Nanobody design against a Butyrivibrio sporulation protein

The target, a sporulation protein from Butyrivibrio (possibly a single domain of it): MKEFSPIITIHGNKELYIENFKKIYELRNELVKIMTDESIVNIKGNNLYVEYMNDSDIKIIGNLSEVKLSEV

The starting nanobody, numbered sequentially rather than by an antibody scheme: QVQLQESGGGLVQAGGSLRLSCAASGNISSYAWQGWYRQAPGKERELVASINYGGSTYYADSVKGRFTISRDNAKNTVYLQMNSLKPEDTAVYYCAAVALRRLSSRSPRYKLDEYWGQGTQVTVSS

All structures here are computed, so every effect on binding is a prediction, not a measurement.

1. The first trial mutates the binder's CDR3: Leu103 to Lys, Pro108 to Leu and Leu112 to His. The predicted loss is large. The original residues pack against the target, Leu103 on Tyr49, Pro108 on Glu51, and Leu112 on Leu27, Asn29 and Val50. The variant has no reliable pose, perhaps because polar groups replace two hydrophobic contacts, but no single mutation can be blamed. The starting design stays.

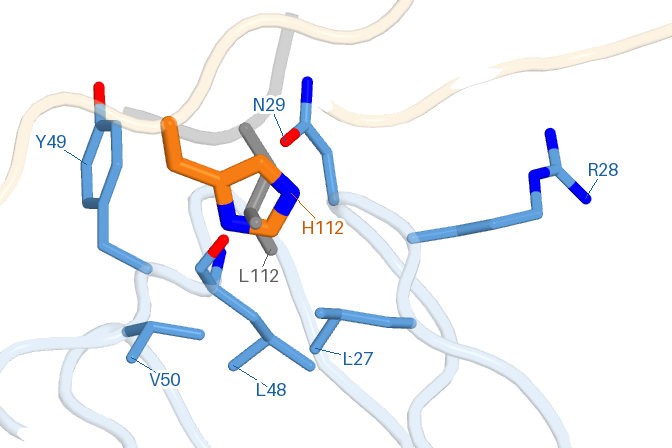
Leu112 to His near target Leu27, Asn29 and Val50, with the old side chain gray, the new one orange and the target blue. Each close-up shows one of several predicted models, with close polar atoms joined by dashes; the text goes by what most predictions agree on, which may be fewer bonds.

2. Mutating Tyr110 to Ser in CDR3 is predicted to be strongly deleterious. Tyr110 packs on target Val50, and their backbones share a hydrogen bond; the variant cannot be placed with confidence. Serine has the same backbone, so the ring probably matters for packing or loop shape. The mutation is dropped.

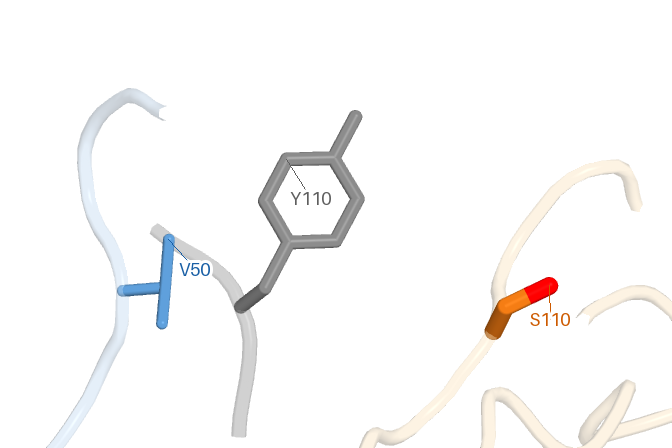
Tyr110 to Ser beside target Val50, overlaid on the earlier pose.

3. With Asn52 to Asp in CDR2, the modelled interface improves. Asn52 has no stable contact, whereas Asp52 packs on target Ile24 and hydrogen-bonds to its backbone, plausibly because a carboxylate is a strong acceptor. Binder Trp33 also reaches Ile24, Ser56 meets target Lys23, and Leu112 trades target Val50 for Arg28. This becomes the best design so far.

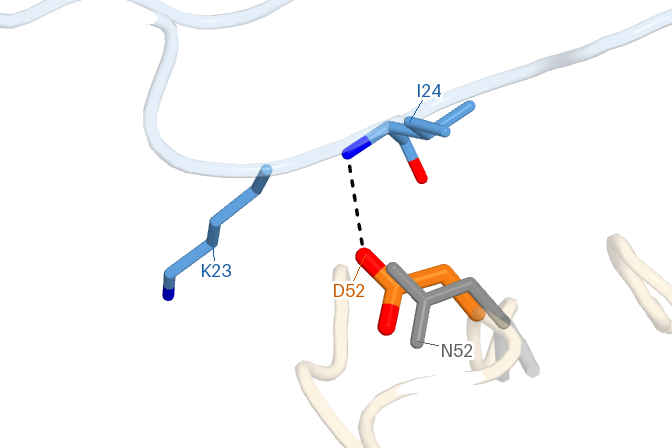
Asn52 to Asp near target Lys23 and Ile24.

4. Ser50 to Arg and Tyr53 to Phe in CDR2, with Leu103 to Tyr in CDR3, give a large predicted loss. Ser50 hydrogen-bonds to the backbone of target Tyr25, Leu103 rests on target Tyr49, and Tyr53 has no lasting contact. No dependable pose emerges. Arginine may be too bulky for the serine's place, though it is not tested alone. None is kept.

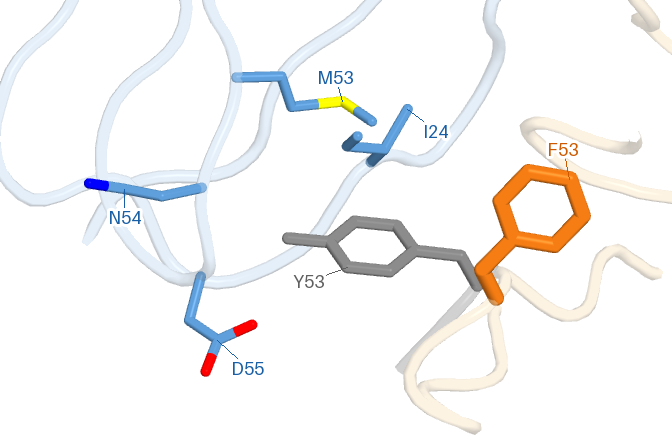
Tyr53 to Phe near target Ile24, Met53, Asn54 and Asp55, overlaid on the earlier pose.

5. This trial combines Ser50 to Leu and Tyr58 to Phe in CDR2 with Glu114 to Asp in CDR3. The modelled interface deteriorates sharply, and the pose becomes uncertain. Leucine lacks the hydroxyl of Ser50, while Phe58 retains a ring like the one that packs on target Tyr25. Glu114 forms a salt bridge with target Arg28 and hydrogen-bonds to Asn29, which the shorter aspartate may struggle to do. The set is discarded.

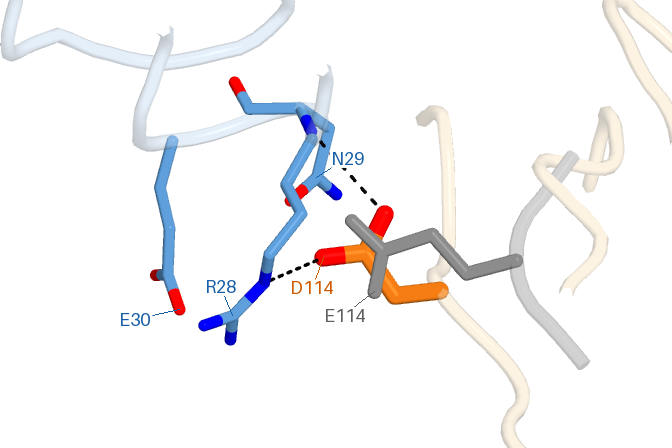
Glu114 to Asp near target Arg28, Asn29 and Glu30.

6. Ser50 to Asp, Asp52 to Asn and Leu103 to Arg together are predicted to be highly deleterious. They alter residues that contact target Tyr25, Ile24 and Tyr49, respectively, and leave no trustworthy pose. Reverting position 52 undoes an earlier gain, and Asp50 might be repelled by target Glu26. Asp52 stays, as do Ser50 and Leu103.

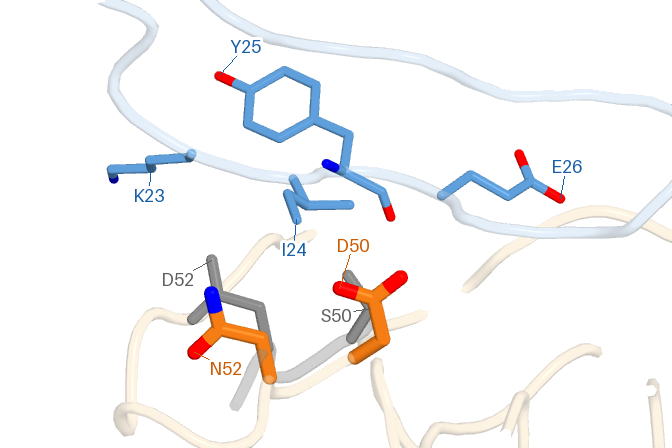
Asp52 to Asn and Ser50 to Asp along target Lys23 to Glu26, overlaid on the earlier pose.

7. Tyr58 to His in CDR2 is predicted to be neutral. Either ring packs on target Tyr25, suggesting that a smaller flat side chain suffices. The salt bridge from binder Arg109 to target Glu51 disappears at no evident cost. Tyr58 is retained.

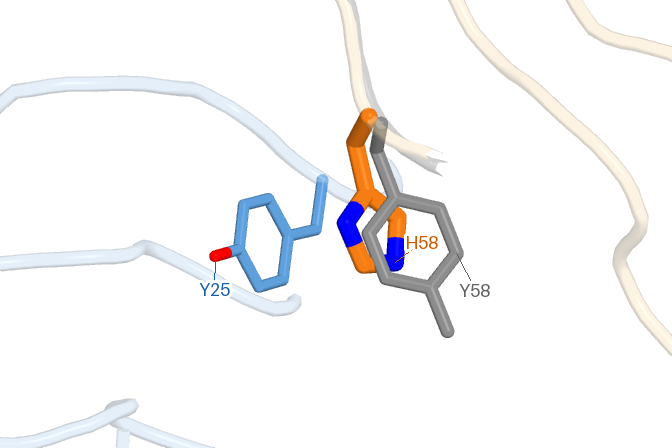
Tyr58 to His beside target Tyr25.

8. Lys111 to Tyr in CDR3 brings a predicted loss. Both residues pack on target Tyr49, so the contacts do not explain it. Lysine's flexibility or charge may suit this spot, and it stays.

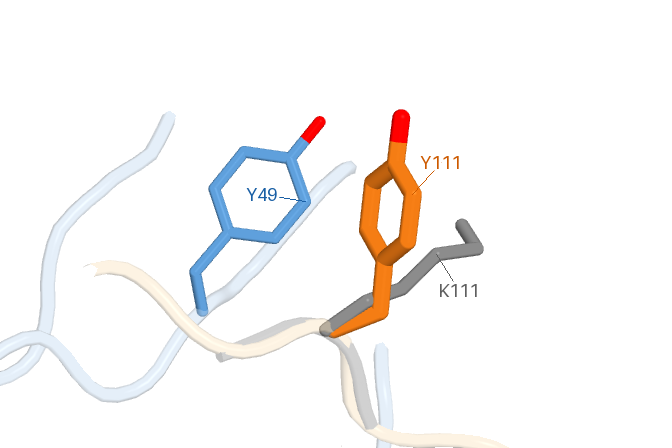
Lys111 to Tyr beside target Tyr49.

9. With Asp52 to Phe in CDR2, plus Val98 to Asp and Glu114 to Met in CDR3, the modelled interface deteriorates severely. No convincing pose is found. Phe52 and Met114 lack the carboxylates suited to the target's Ile24 backbone and Arg28, and Asp98 puts a charge where valine grazes target Leu27. Any of these could contribute, and all are rejected.

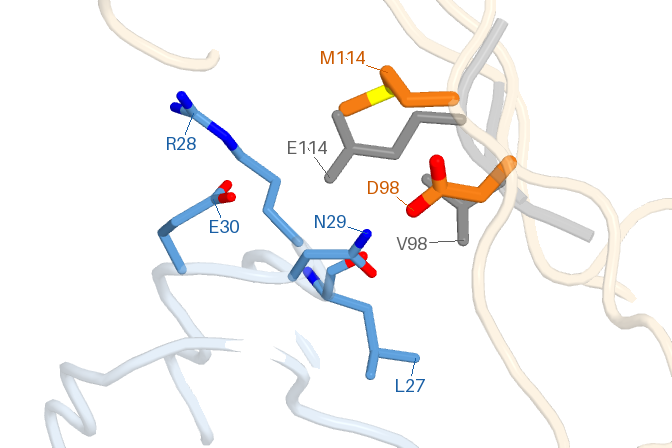
Glu114 to Met and Val98 to Asp near target Leu27 to Glu30.

10. Arg109 to Tyr in CDR3 yields no predicted change. Tyrosine keeps the packing on target Ile61 and rests on Glu51 instead of forming a salt bridge, while binder Pro108 loses Glu51. The charge pair again looks dispensable. The mutation is not adopted.

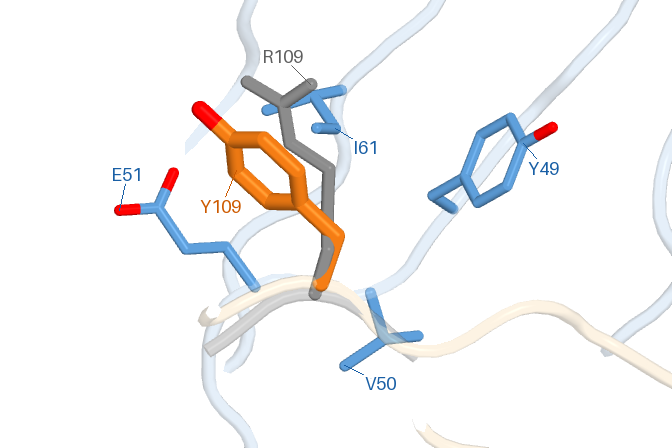
Arg109 to Tyr near target Glu51 and Ile61.

11. Trp33 to Tyr in CDR1, Asp52 to Ala in CDR2 and Pro108 to Glu in CDR3 are jointly predicted to be neutral. Trp33 spans target Ile24 to Leu27; Tyr33 covers Glu26 to Arg28 and loses the hydrogen bond to Tyr25's backbone. Ala52 keeps only its packing on target Ile24, and Glu108 sits near the like charge of Glu51. Binder Thr57 and Glu114 also lose hydrogen bonding, but framework Tyr37 gains a bond to target Arg28, which may partly compensate. The best design so far is unchanged.

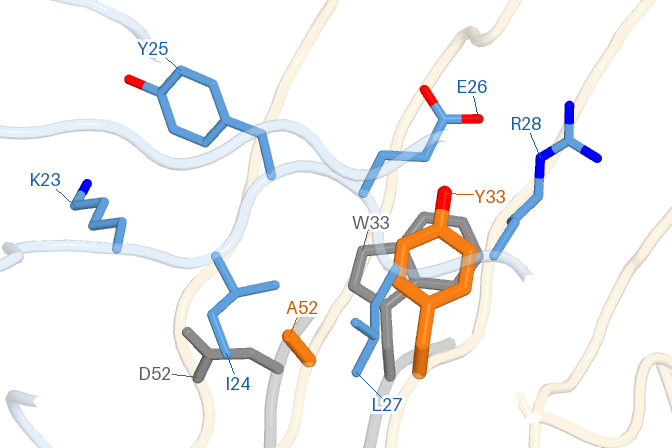
Trp33 to Tyr and Asp52 to Ala along target Lys23 to Arg28.

12. For Ser56 to Thr in CDR2, the predicted loss is large. Both pack on target Lys23, and the only contact lost is a hydrogen bond from binder Glu114 to target Asn29, which hardly explains the result. Threonine's branched side chain may strain the CDR2 turn. Ser56 remains.

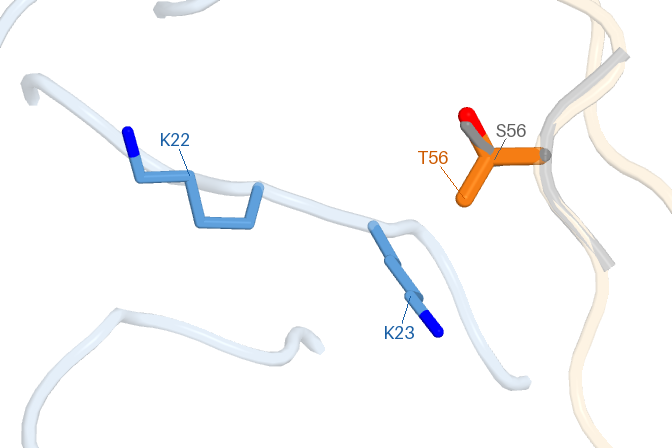
Ser56 to Thr near target Lys22 and Lys23.

13. Ser50 to Thr in CDR2, with Val98 to Thr and Arg109 to Tyr in CDR3, is predicted to be strongly deleterious. The contacts offer little explanation: Thr50 still bonds to the backbone of target Tyr25, Thr98 adds packing and a backbone bond at Leu27, and Tyr109 behaves as in trial 10. Since Tyr109 alone is neutral, suspicion falls on the threonines or the combination. Nothing carries forward.

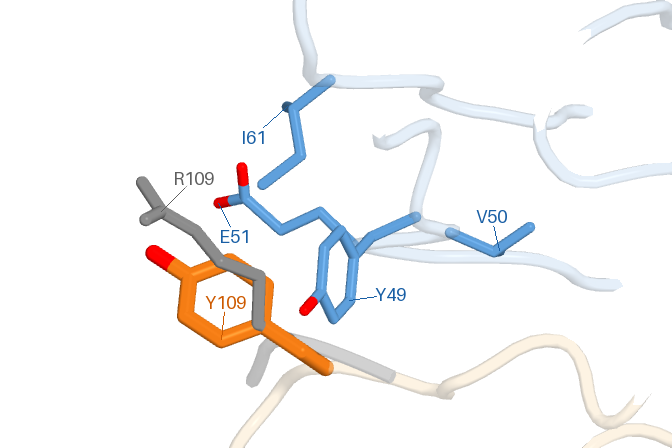
Arg109 to Tyr near target Tyr49, Glu51 and Ile61.

14. Gly54 to Lys in CDR2 is predicted to be beneficial. Glycine has no persistent contact, but lysine packs on target Asp55 and hydrogen-bonds to the backbones of Lys22 and Asp55. Its length and amine probably let it bridge these two target segments. Binder Tyr53 and Val98 gain packing on target Ile24 and Leu27, respectively, and Leu112 gains a backbone bond to Asn29. This is now the best design so far.

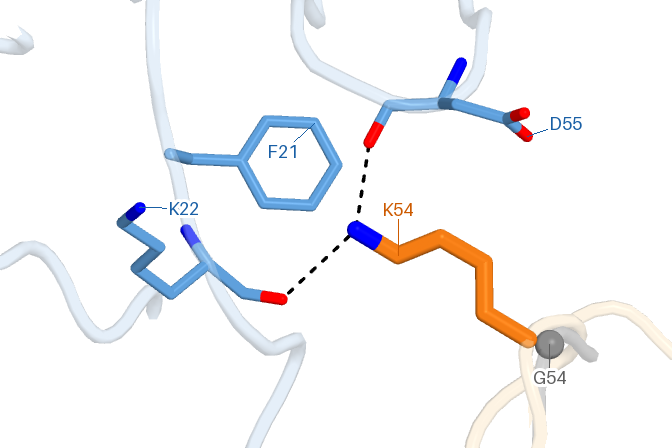
Gly54 to Lys near target Phe21, Lys22 and Asp55.

15. Tyr53 to Phe and Ser56 to Gly in CDR2, with Arg109 to Ile in CDR3, produce a predicted gain. Phe53 keeps the tyrosine's packing on hydrophobic target Phe21, Ile24 and Met53, and exchanges Asn54, including a backbone hydrogen bond, for contact with Asp55. Gly56 only brushes target Lys23. Ile109 packs on target Tyr49 and Ile61, as the arginine now does, and binder Leu100 reaches target Met53. Nonpolar packing and a freer turn may both help, but no mutation is isolated. All three carry forward.

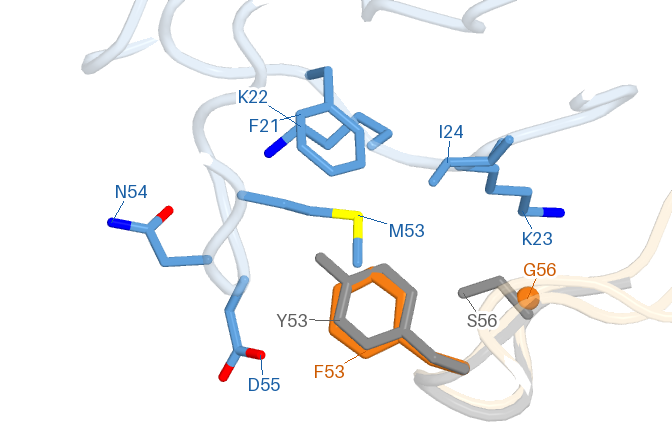
Tyr53 to Phe and Ser56 to Gly near target Phe21, Lys23, Ile24 and Met53.

16. In CDR3, Leu103 to Val, Ser104 to Gly and Ile109 to Arg are predicted to be neutral together. Val103 still packs on target Tyr49, position 104 stays clear of the target, and Arg109 keeps Ile61 but not Tyr49. Binder Lys54 adds contact with target Phe21. Position 109 appears tolerant, which hints that the previous gain owes more to CDR2. These mutations are left out.

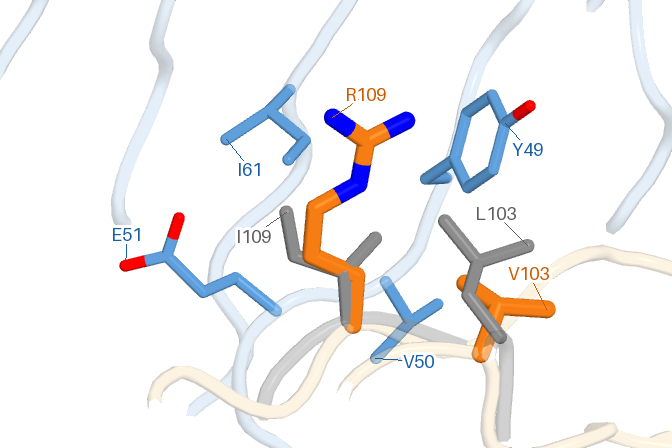
Ile109 to Arg and Leu103 to Val near target Tyr49 and Ile61.

17. Lys54 to Arg and Tyr58 to Val in CDR2, with Leu112 to Gln in CDR3, cause a large predicted loss. Arg54 holds target Asp55 but loses Lys22, and Val58 still touches target Tyr25. Gln112 leaves target Leu27, Arg28 and Asn29 to pack on Tyr49 and bond to the backbones of Leu48 and Val50. Binder Leu103 and Ile109 lose Tyr49, and Tyr37 loses Arg28. New hydrogen bonds, including one from binder Trp33 to target Ile24, apparently cannot offset these losses. The set is dropped.

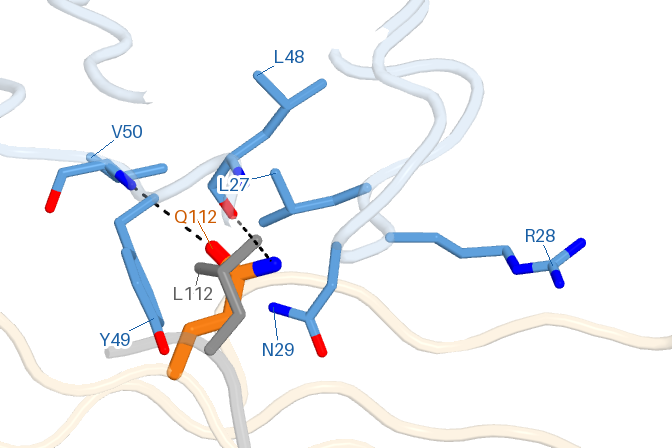
Leu112 to Gln between target Leu27 to Asn29 and Leu48 to Val50.

The best design overall comes from trial 15 and carries Asp52, Phe53, Lys54, Gly56 and Ile109. Its modelled interface is confident, and its predicted gain over the start is large.

Final sequence: QVQLQESGGGLVQAGGSLRLSCAASGNISSYAWQGWYRQAPGKERELVASIDFKGGTYYADSVKGRFTISRDNAKNTVYLQMNSLKPEDTAVYYCAAVALRRLSSRSPIYKLDEYWGQGTQVTVSS

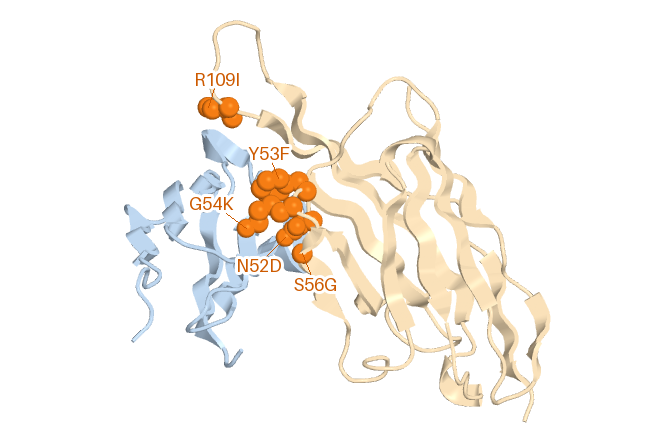
The final complex, with the target pale blue, the binder pale orange and the mutated side chains as orange spheres.

The predictions favor a binder that follows the target strand from Lys22 to Arg28 and hydrogen-bonds to its backbone, here through Trp33, Ser50, Asp52, Lys54 and Thr57. In CDR2 they favor aspartate over asparagine at 52, an aromatic ring at 53 against target Phe21, Ile24 and Met53, a lysine at 54 reaching target Asp55, and glycine or serine at 56. In CDR3, Tyr110 pairs with target Val50, Lys111 rests on Tyr49, hydrophobic Leu112 covers Leu27, and acidic Glu114 meets Arg28 and Asn29. Binder position 109 accepts varied side chains, and 58 accepts tyrosine or histidine.

The single mutations to avoid are Ser at 110, Thr at 56 and Tyr at 111. Larger residues at 50, polar ones at 98 or 112, and replacements of Glu114 also accompany large predicted losses, though only in combinations, so their individual costs remain uncertain.